# Nanobody designs against a Diabrotica balteata saposin B-type protein

The target is a saposin B-type domain-containing protein from Diabrotica balteata.

Target sequence: MKTTLFLAVLACVGLTVYGQKNDFFCDTCVSFATAIQNFVKEEIPLDQVEKDAQALCDLLPGDLKTFCEKDLLPEVEKIYNAVSSTSPQEICQDLELC

Starting nanobody, numbered sequentially: QVQLQESGGGLVQAGGSLRLSCAASGNISDFIYVGWYRQAPGKEREFVAGILGGIIFYADSVKGRFTISRDNAKNTVYLQMNSLKPEDTAVYYCAAVYSKSPTTYWGQGTQVTVSS

Predicted structure:
């Protein structure tokens, strides 16, 4: 299974405290899926989770916002249905974002 | 419903430090995301630092100088700003996304002025 870092062009966005460069997309996916898991625990319905996810993407900087909007938002329903039985880490691996 | 209030801004000389606080009326342990943004006169608002879950992000221009943190006991998010430069002059805002509400909450802002 390939854990491919997608291009050096995204490597130096300046999001560095957590670690390095290319891990940010995987880490962002895991944090996003964990947020959805928390919404599911709070019994927030899917349509509201989709709105909350959009609002979250709007706050992220630069390339993370683009990644959130283009690679994470389309998967919200899949993540929503999976978090009760599959960990956020595994979900992001299945989406090939880790 | 949830209110955010920034404080700690002021006038400081270049090379100096300030700590901004973002106090919340709701429980910050329920925040999925909290971040700091700034807007200088005549410029677009820009991202400074944020916490998403357990992950912390910084803008390149502040990396190594600014530290975002939160203190759940005081229900407050902080931005420690060190080695301040004149280009850090701006109104600083905190923003949050709450796990139980569908909206982004913004504070009213606090002015930071860095003199040379």
């Amino acid at each position: 299974m390939k854990t491919t870092l997608f291009l050096a062009v995204l490597a130096c966005v300046g999001l560095t405290v957590y670690g390095q460069k290319n891990d940010f997309f995987c880490d962002t996916c895991v944090s996003f899926a964990t947020a959805i898991q928390n919404f599911v625990k709070e019994e927030i319905p899917l349509d509201q989770v989709e709105k909350d996810a959009q609002a979250l993407c709007d706050l992220l900087p630069g390339d993370l916002k683009t990644f959130c909007e283009k690679d994470l938002l389309p998967e919200v329903e899949k993540i929503y249905n999976a978090v009760s039985s599959t960990s956020p880490q595994e979900i992001c691996q299945d989406l090939e974002l880790c | 419903q949830v209110q955010l209030q920034e404080s700690g801004g002021g006038l400081v000389q270049a090379g100096g430090s300030l700590r901004l606080s973002c106090a919340a009326s709701g429980n910050i342990s329920d925040f999925i995301y909290v971040g700091w943004y700034r807007q200088a006169p005549g410029k677009e608002r820009e991202f400074v630092a944020g916490i998403l879950g357990g992950i912390i992000f910084y803008a390149d221009s502040v990396k190594g100088r600014f530290t975002i943190s939160r203190d759940n006991a005081k229900n407050t998010v902080y931005l420690q700003m060190n080695s301040l430069k004149p280009e850090d002059t701006a109104v600083y805002y905190c923003a949050a996304v709450y796990s139980k509400s569908p909206t982004t909450y913004w504070g009213q802002g606090t002015q930071v002025t860095v003199s040379s």

All structures and outcomes here are computed predictions, and none has been checked by experiment.

## CDR2 and the target's leucines

The first design changes the nanobody's Phe57 to Ser in CDR2, and predicted affinity is lower. Phe57 rests against target Leu64, whereas serine finds no lasting partner. The small polar side chain probably leaves that hydrophobic surface uncovered.

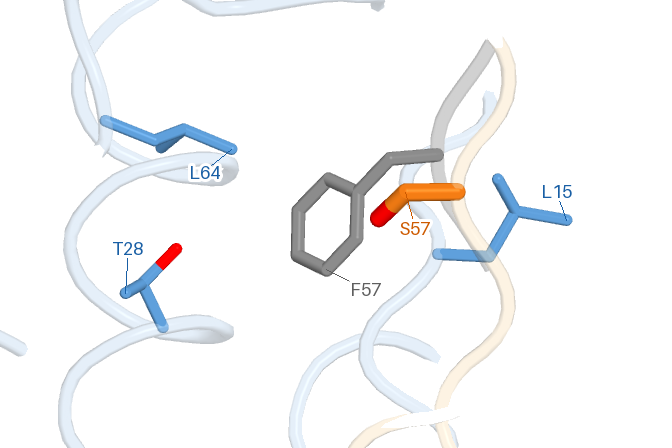
Phe57 to Ser near target Thr28 and Leu64, with the old side chain in gray, the new one in orange and target residues in blue. Dashes in these pictures mark polar contacts in a single prediction; some don't hold up in repeat predictions, and the text doesn't count them.

Tyr33 to Phe in CDR1, with Ile55 to Val in CDR2, reduces predicted binding. Tyr33 spans target Leu56, Leu59 and Leu60, but phenylalanine keeps only Leu59. Valine still meets target Asp27, so thinner coverage of the leucines is the likelier cause, though neither edit is tested alone.

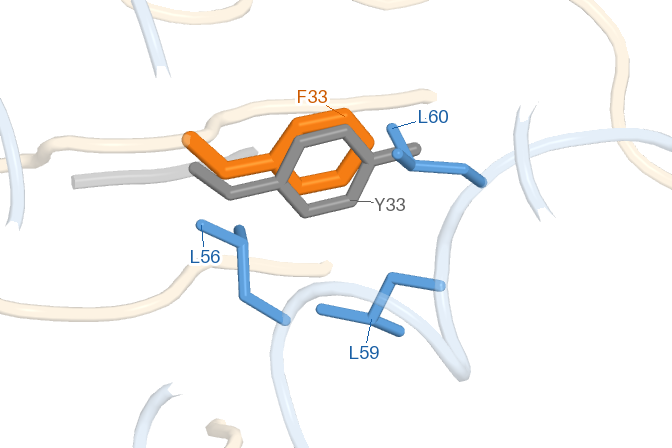
Tyr33 to Phe beside target Leu56, Leu59 and Leu60.

## CDR3 and the neighboring loops

Tyr58 to His in CDR2, with Lys100 to Ile in CDR3, is expected to hurt greatly. The complex can no longer be placed reliably. In the starting design, Tyr58 has no regular partner, while Lys100 lies against target Glu42. Losing a positive charge beside that acid is a plausible explanation.

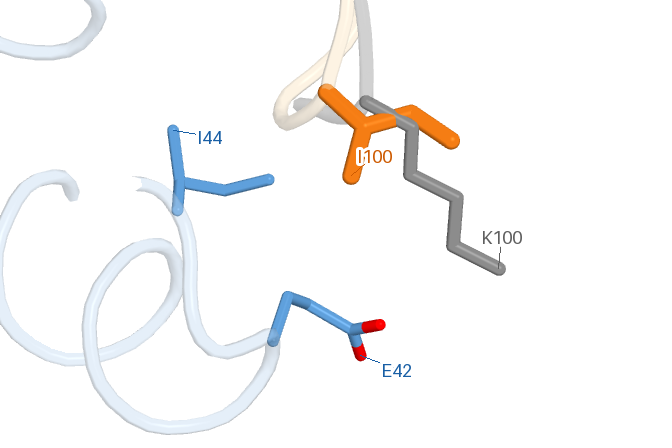
Lys100 to Ile near target Glu42 and Ile44.

With Val97 to Ile and Ser99 to Thr, both in CDR3, predicted affinity is higher. Valine only grazes target Leu56 and Leu59, while the longer isoleucine packs against both and against Ala55. Thr99 settles on target Asn38, where serine had only brushed Phe39 and Ile44. Each edit adds one carbon, and together they seem to fill spare room. This design becomes the current lead.

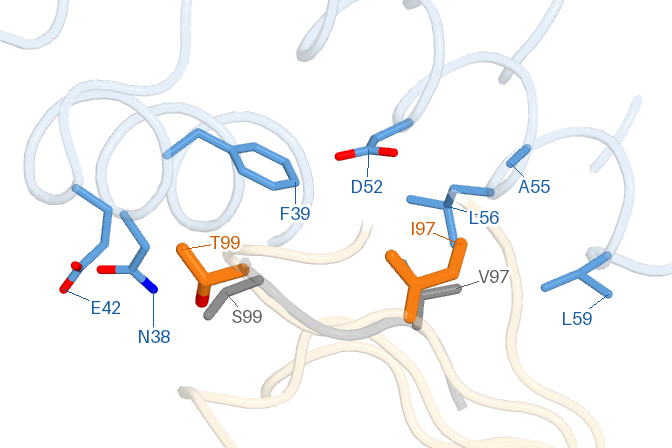
Val97 to Ile and Ser99 to Thr, with target Asn38, Phe39, Ala55, Leu56 and Leu59.

Predicted binding is sharply reduced by Ile55 to Tyr in CDR2 together with Thr104 to Tyr in CDR3. Residue 55 leaves target Asp27 and Thr28 for Phe24, while Tyr104 keeps target Leu59 and adds Ala55. One or both rings may be too bulky for a close fit, despite their new contacts.

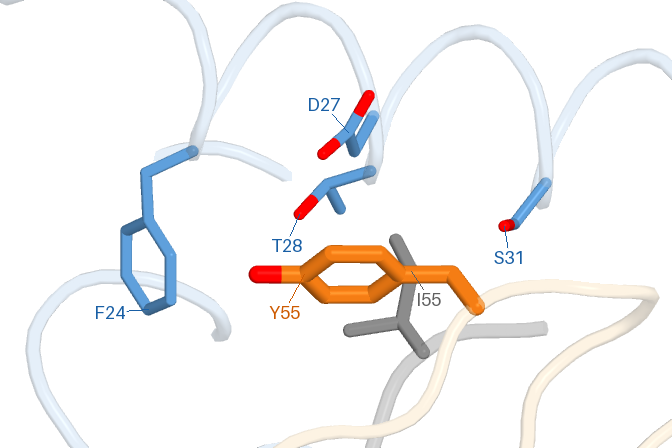
Ile55 to Tyr near target Phe24, Asp27, Thr28 and Ser31.

Ile56 to Leu in CDR2, paired with Thr99 to Ile, lowers predicted affinity. Neither side chain at 56 engages the target consistently. Ile99 keeps target Asn38 and reaches Glu42, but a purely hydrophobic group may suit these polar neighbors less well than threonine does.

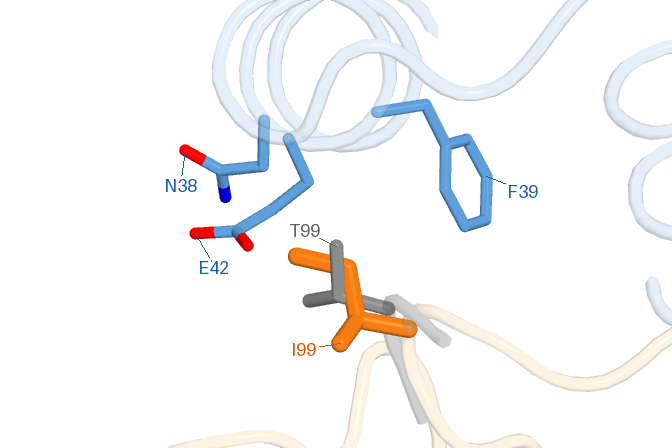
Thr99 to Ile beside target Asn38, Phe39 and Glu42.

Combining Tyr33 to Phe with Ile97 to Pro gives a much lower predicted affinity. No dependable binding mode emerges. Both original residues cover target Leu56 and Leu59, so the edits disturb the same patch. Proline also restricts the backbone and could distort the base of CDR3.

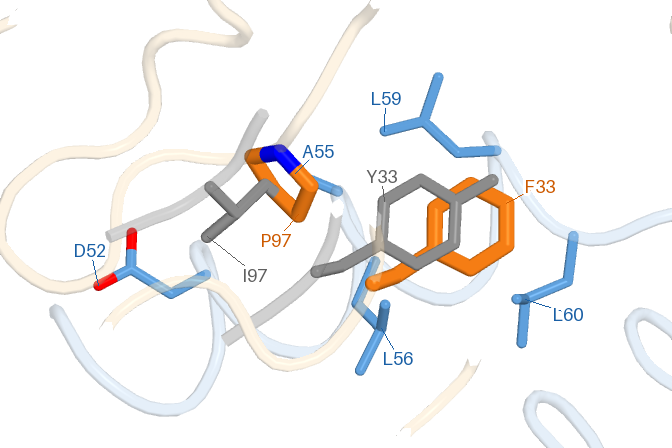
Ile97 to Pro and Tyr33 to Phe, with target Ala55, Leu56, Leu59 and Leu60.

## Around the target's Ser31, Glu42 and Asp52

Gly53 to Asp in CDR2 and Thr103 to Gly in CDR3 are together expected to help. Gly53 hardly reaches target Ser31, whereas aspartate lies against both Ser31 and Thr34. Gly103 forms a backbone hydrogen bond to target Asp52, which threonine only skimmed, perhaps because glycine lets the loop approach more closely. Both edits enter the current lead.

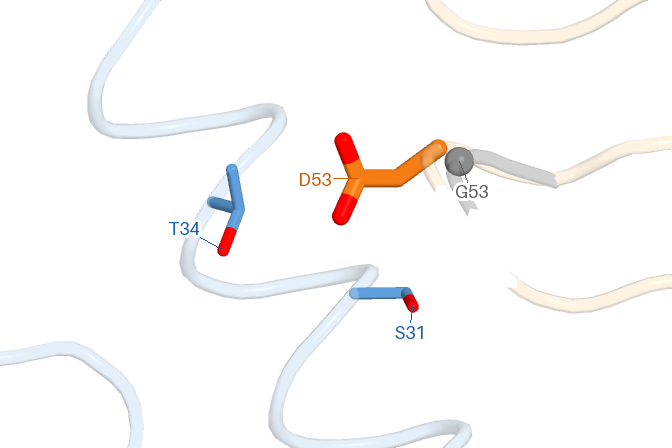
Gly53 to Asp beside target Ser31 and Thr34.

Thr99 to Gly and Ser101 to Lys, both in CDR3, greatly reduce predicted binding. Thr99 rests on target Phe39 in the current lead, and glycine makes only glancing contact with Asn38, Phe39 and Glu42. Lys101 loses serine's faint contact with target Asp52 and forms no salt bridge. Lost packing and a looser loop may both contribute.

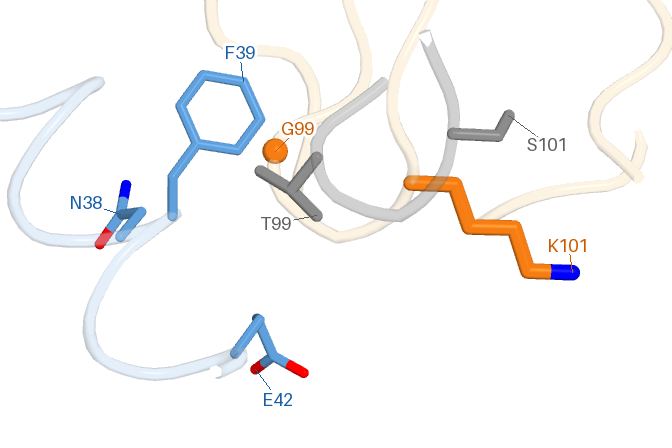
Thr99 to Gly and Ser101 to Lys near target Asn38, Phe39 and Glu42.

Predicted affinity is far lower with Leu52 to His in CDR2 and Ile97 to Arg. The nanobody's position on the target becomes uncertain. In the current lead, Leu52 contacts target Ser31 and Leu56, and Ile97 covers Ala55, Leu56 and Leu59. Polar replacements on both sides of target Leu56 probably suit this largely hydrophobic patch poorly.

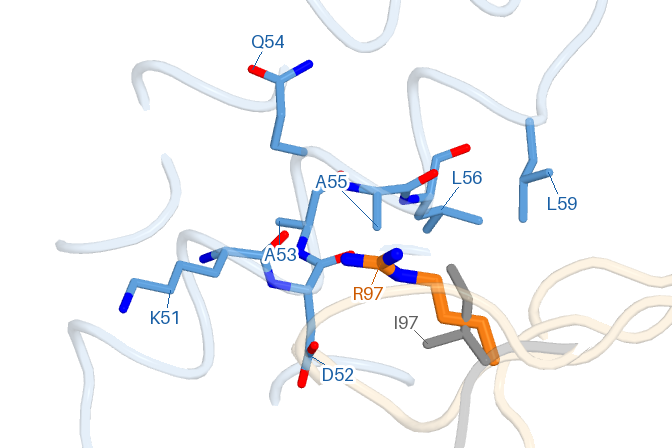
Ile97 to Arg laid onto the earlier design's pose, near target Asp52, Ala55, Leu56 and Leu59.

Ile97 to Arg with Gly103 to Ser is expected to hurt badly. Arginine forms a salt bridge with target Asp52 but abandons Ala55, Leu56 and Leu59, and Ser103 loses the backbone hydrogen bond. The nanobody's Ile32, Tyr37 and Pro102 also lose their packing on target Phe39, Leu59 and Gln48, respectively. One charge pair apparently cannot repay so much lost contact.

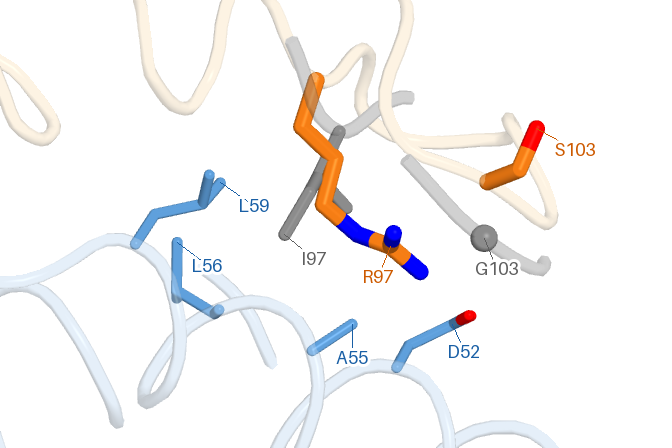
Ile97 to Arg and Gly103 to Ser, with target Asp52, Ala55, Leu56 and Leu59.

## The target helix from Phe24 to Glu42

Ile55 to Leu, alone, improves predicted binding. Both isomers contact target Asp27, Thr28 and Ser31, but the nanobody's Phe57 now also reaches target Pro61. Leucine's different branching may let CDR2 sit more snugly. The current lead takes on Leu55.

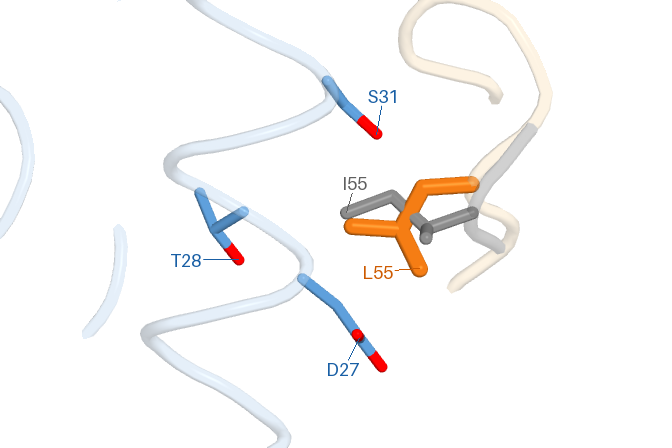
Ile55 to Leu beside target Asp27, Thr28 and Ser31.

For Asp30 to Lys in CDR1 with Gly103 to Tyr, predicted affinity is much lower. Lys30 turns a like-charge approach to target Glu42 into a salt bridge, but the nanobody's Lys100 loses its contact with that acid. Tyr103 also gives up the backbone hydrogen bond to target Asp52. The two lysines may compete, or the ring may displace CDR3.

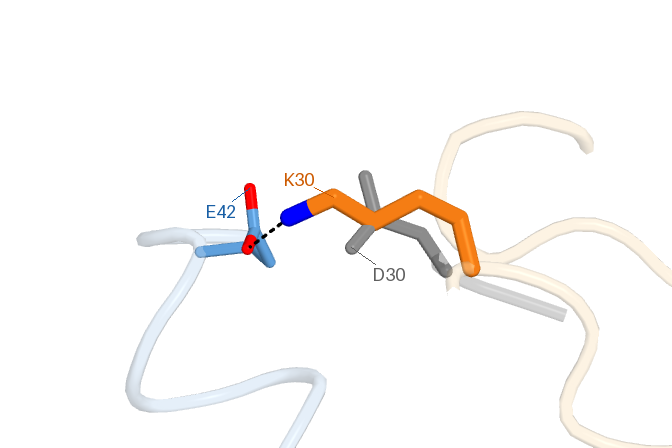
Asp30 to Lys beside target Glu42.

Leu55 to Gln leaves predicted binding essentially unchanged. Glutamine keeps target Asp27 and hydrogen-bonds to the backbones of Phe24 and Thr28 and to the Thr28 side chain. Meanwhile, the nanobody's Phe57 trades target Leu60 and Pro61 for Phe24. The gains and losses seem to cancel, and the current lead keeps leucine.

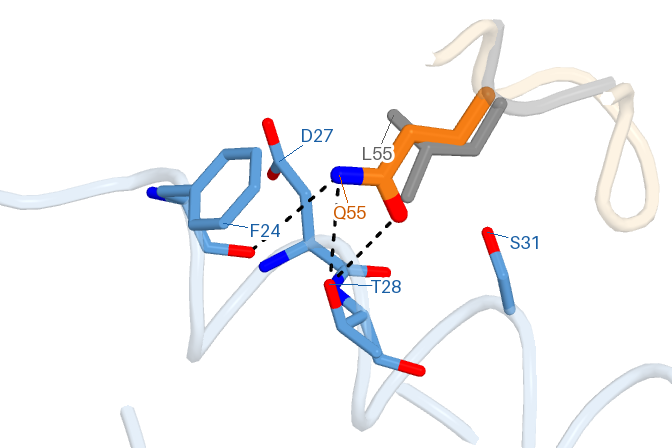
Leu55 to Gln near target Phe24, Asp27, Thr28 and Ser31.

Predicted affinity is about the same after Asp53 to Ser and Phe57 to Trp. Serine keeps target Thr34 and hydrogen-bonds to the backbone of Ser31. Tryptophan retains target Leu60 and Leu64, and exchanges Pro61 for Phe24 and Thr28. Both replacements appear tolerated, although opposing effects could be hidden, and neither is carried forward.

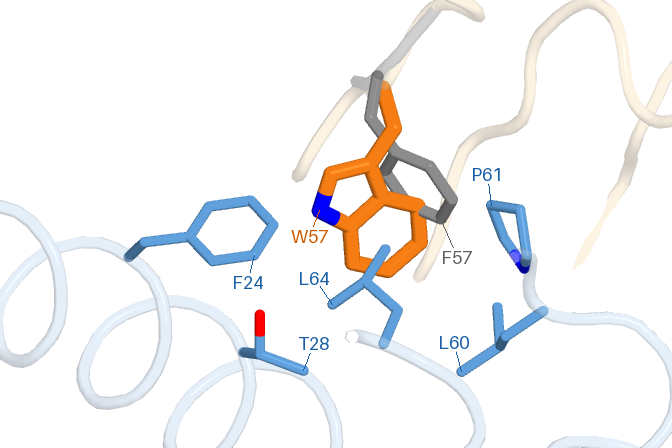
Phe57 to Trp among target Phe24, Thr28, Leu60, Pro61 and Leu64.

Leu52 to Tyr with Leu55 to Gln strongly reduces predicted binding. The model finds no trustworthy arrangement of the complex. Since Gln55 alone is neutral, Tyr52 is the probable cause. Leu52 fits against target Ser31 and Leu56 and makes a backbone hydrogen bond to Ser31, in a space that may be too tight for a ring.

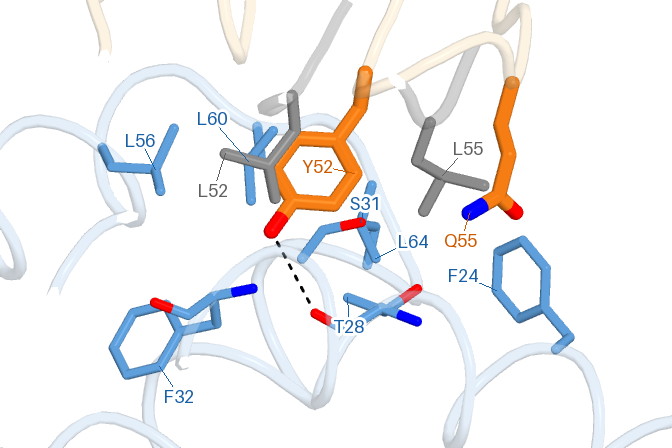
Leu52 to Tyr and Leu55 to Gln, with target Thr28, Ser31, Phe32 and Leu56.

Gly54 to Lys in CDR2, with Tyr98 to Phe in CDR3, gives a higher predicted affinity. Lys54 just brushes target Ser31, where glycine had no regular contact. Phe98 grazes target Phe39 and Asp52 as tyrosine did, and the nanobody's Thr99 loses its packing on Phe39. These contacts do not explain the gain. Both edits join the current lead.

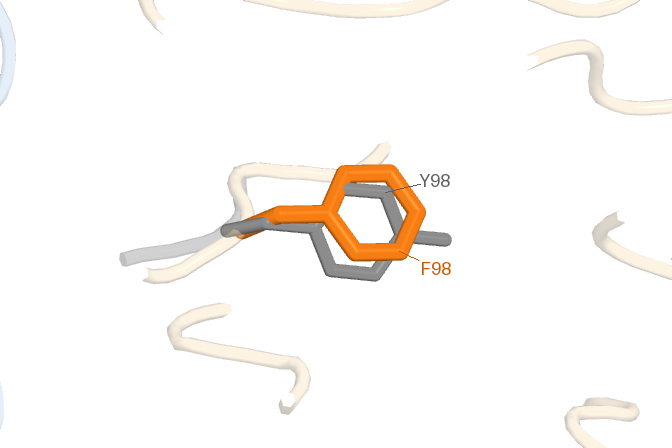
Close-up of Tyr98 to Phe, with no target residue near enough to be drawn.

## The resulting design

This lead is the best design overall, with a confidently modelled interface and much higher predicted affinity than the start. It carries Gly53 to Asp, Gly54 to Lys, Ile55 to Leu, Val97 to Ile, Tyr98 to Phe, Ser99 to Thr and Thr103 to Gly.

Final sequence: QVQLQESGGGLVQAGGSLRLSCAASGNISDFIYVGWYRQAPGKEREFVAGILDKLIFYADSVKGRFTISRDNAKNTVYLQMNSLKPEDTAVYYCAAIFTKSPGTYWGQGTQVTVSS

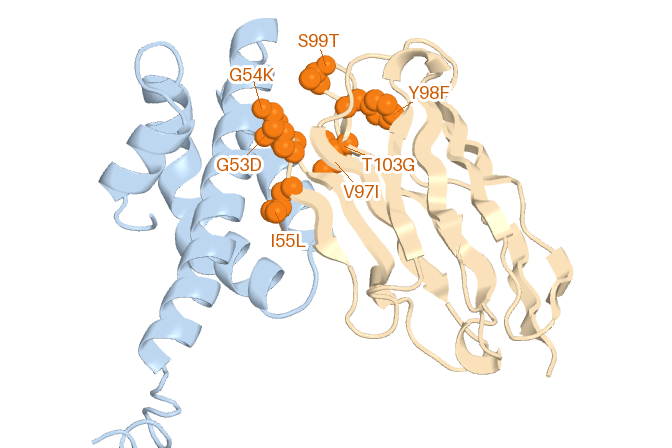
The final complex, with the target in pale blue, the nanobody in pale orange and side chains that differ from the start as orange spheres.

## What this target wants

The predictions favor close hydrophobic coverage of target Leu56 and Leu59. The nanobody's Tyr33 and Ile97 cover both, with Leu52 on the first and Thr104 and framework Tyr37 and Trp106 on the second. Target Leu60, Pro61 and Leu64 suit an aromatic at nanobody position 57, assisted by Phe47, while Ile32 covers target Ala35 and Phe39.

At the polar margins, the predictions favor nanobody Leu or Gln at 55 against target Asp27 and Thr28, and Asp or Ser at 53 against Ser31 and Thr34. In CDR3, they favor Thr99 and a salt-bridging Lys100 at target Glu42, with Gly103 offering its backbone to target Asp52.

They argue against serine at nanobody position 57, rings at 52, proline or arginine at 97, and side chains at 103, although all but the first were tried only alongside other edits. A new salt bridge or hydrogen bond brings no predicted gain in these designs when existing packing is lost with it.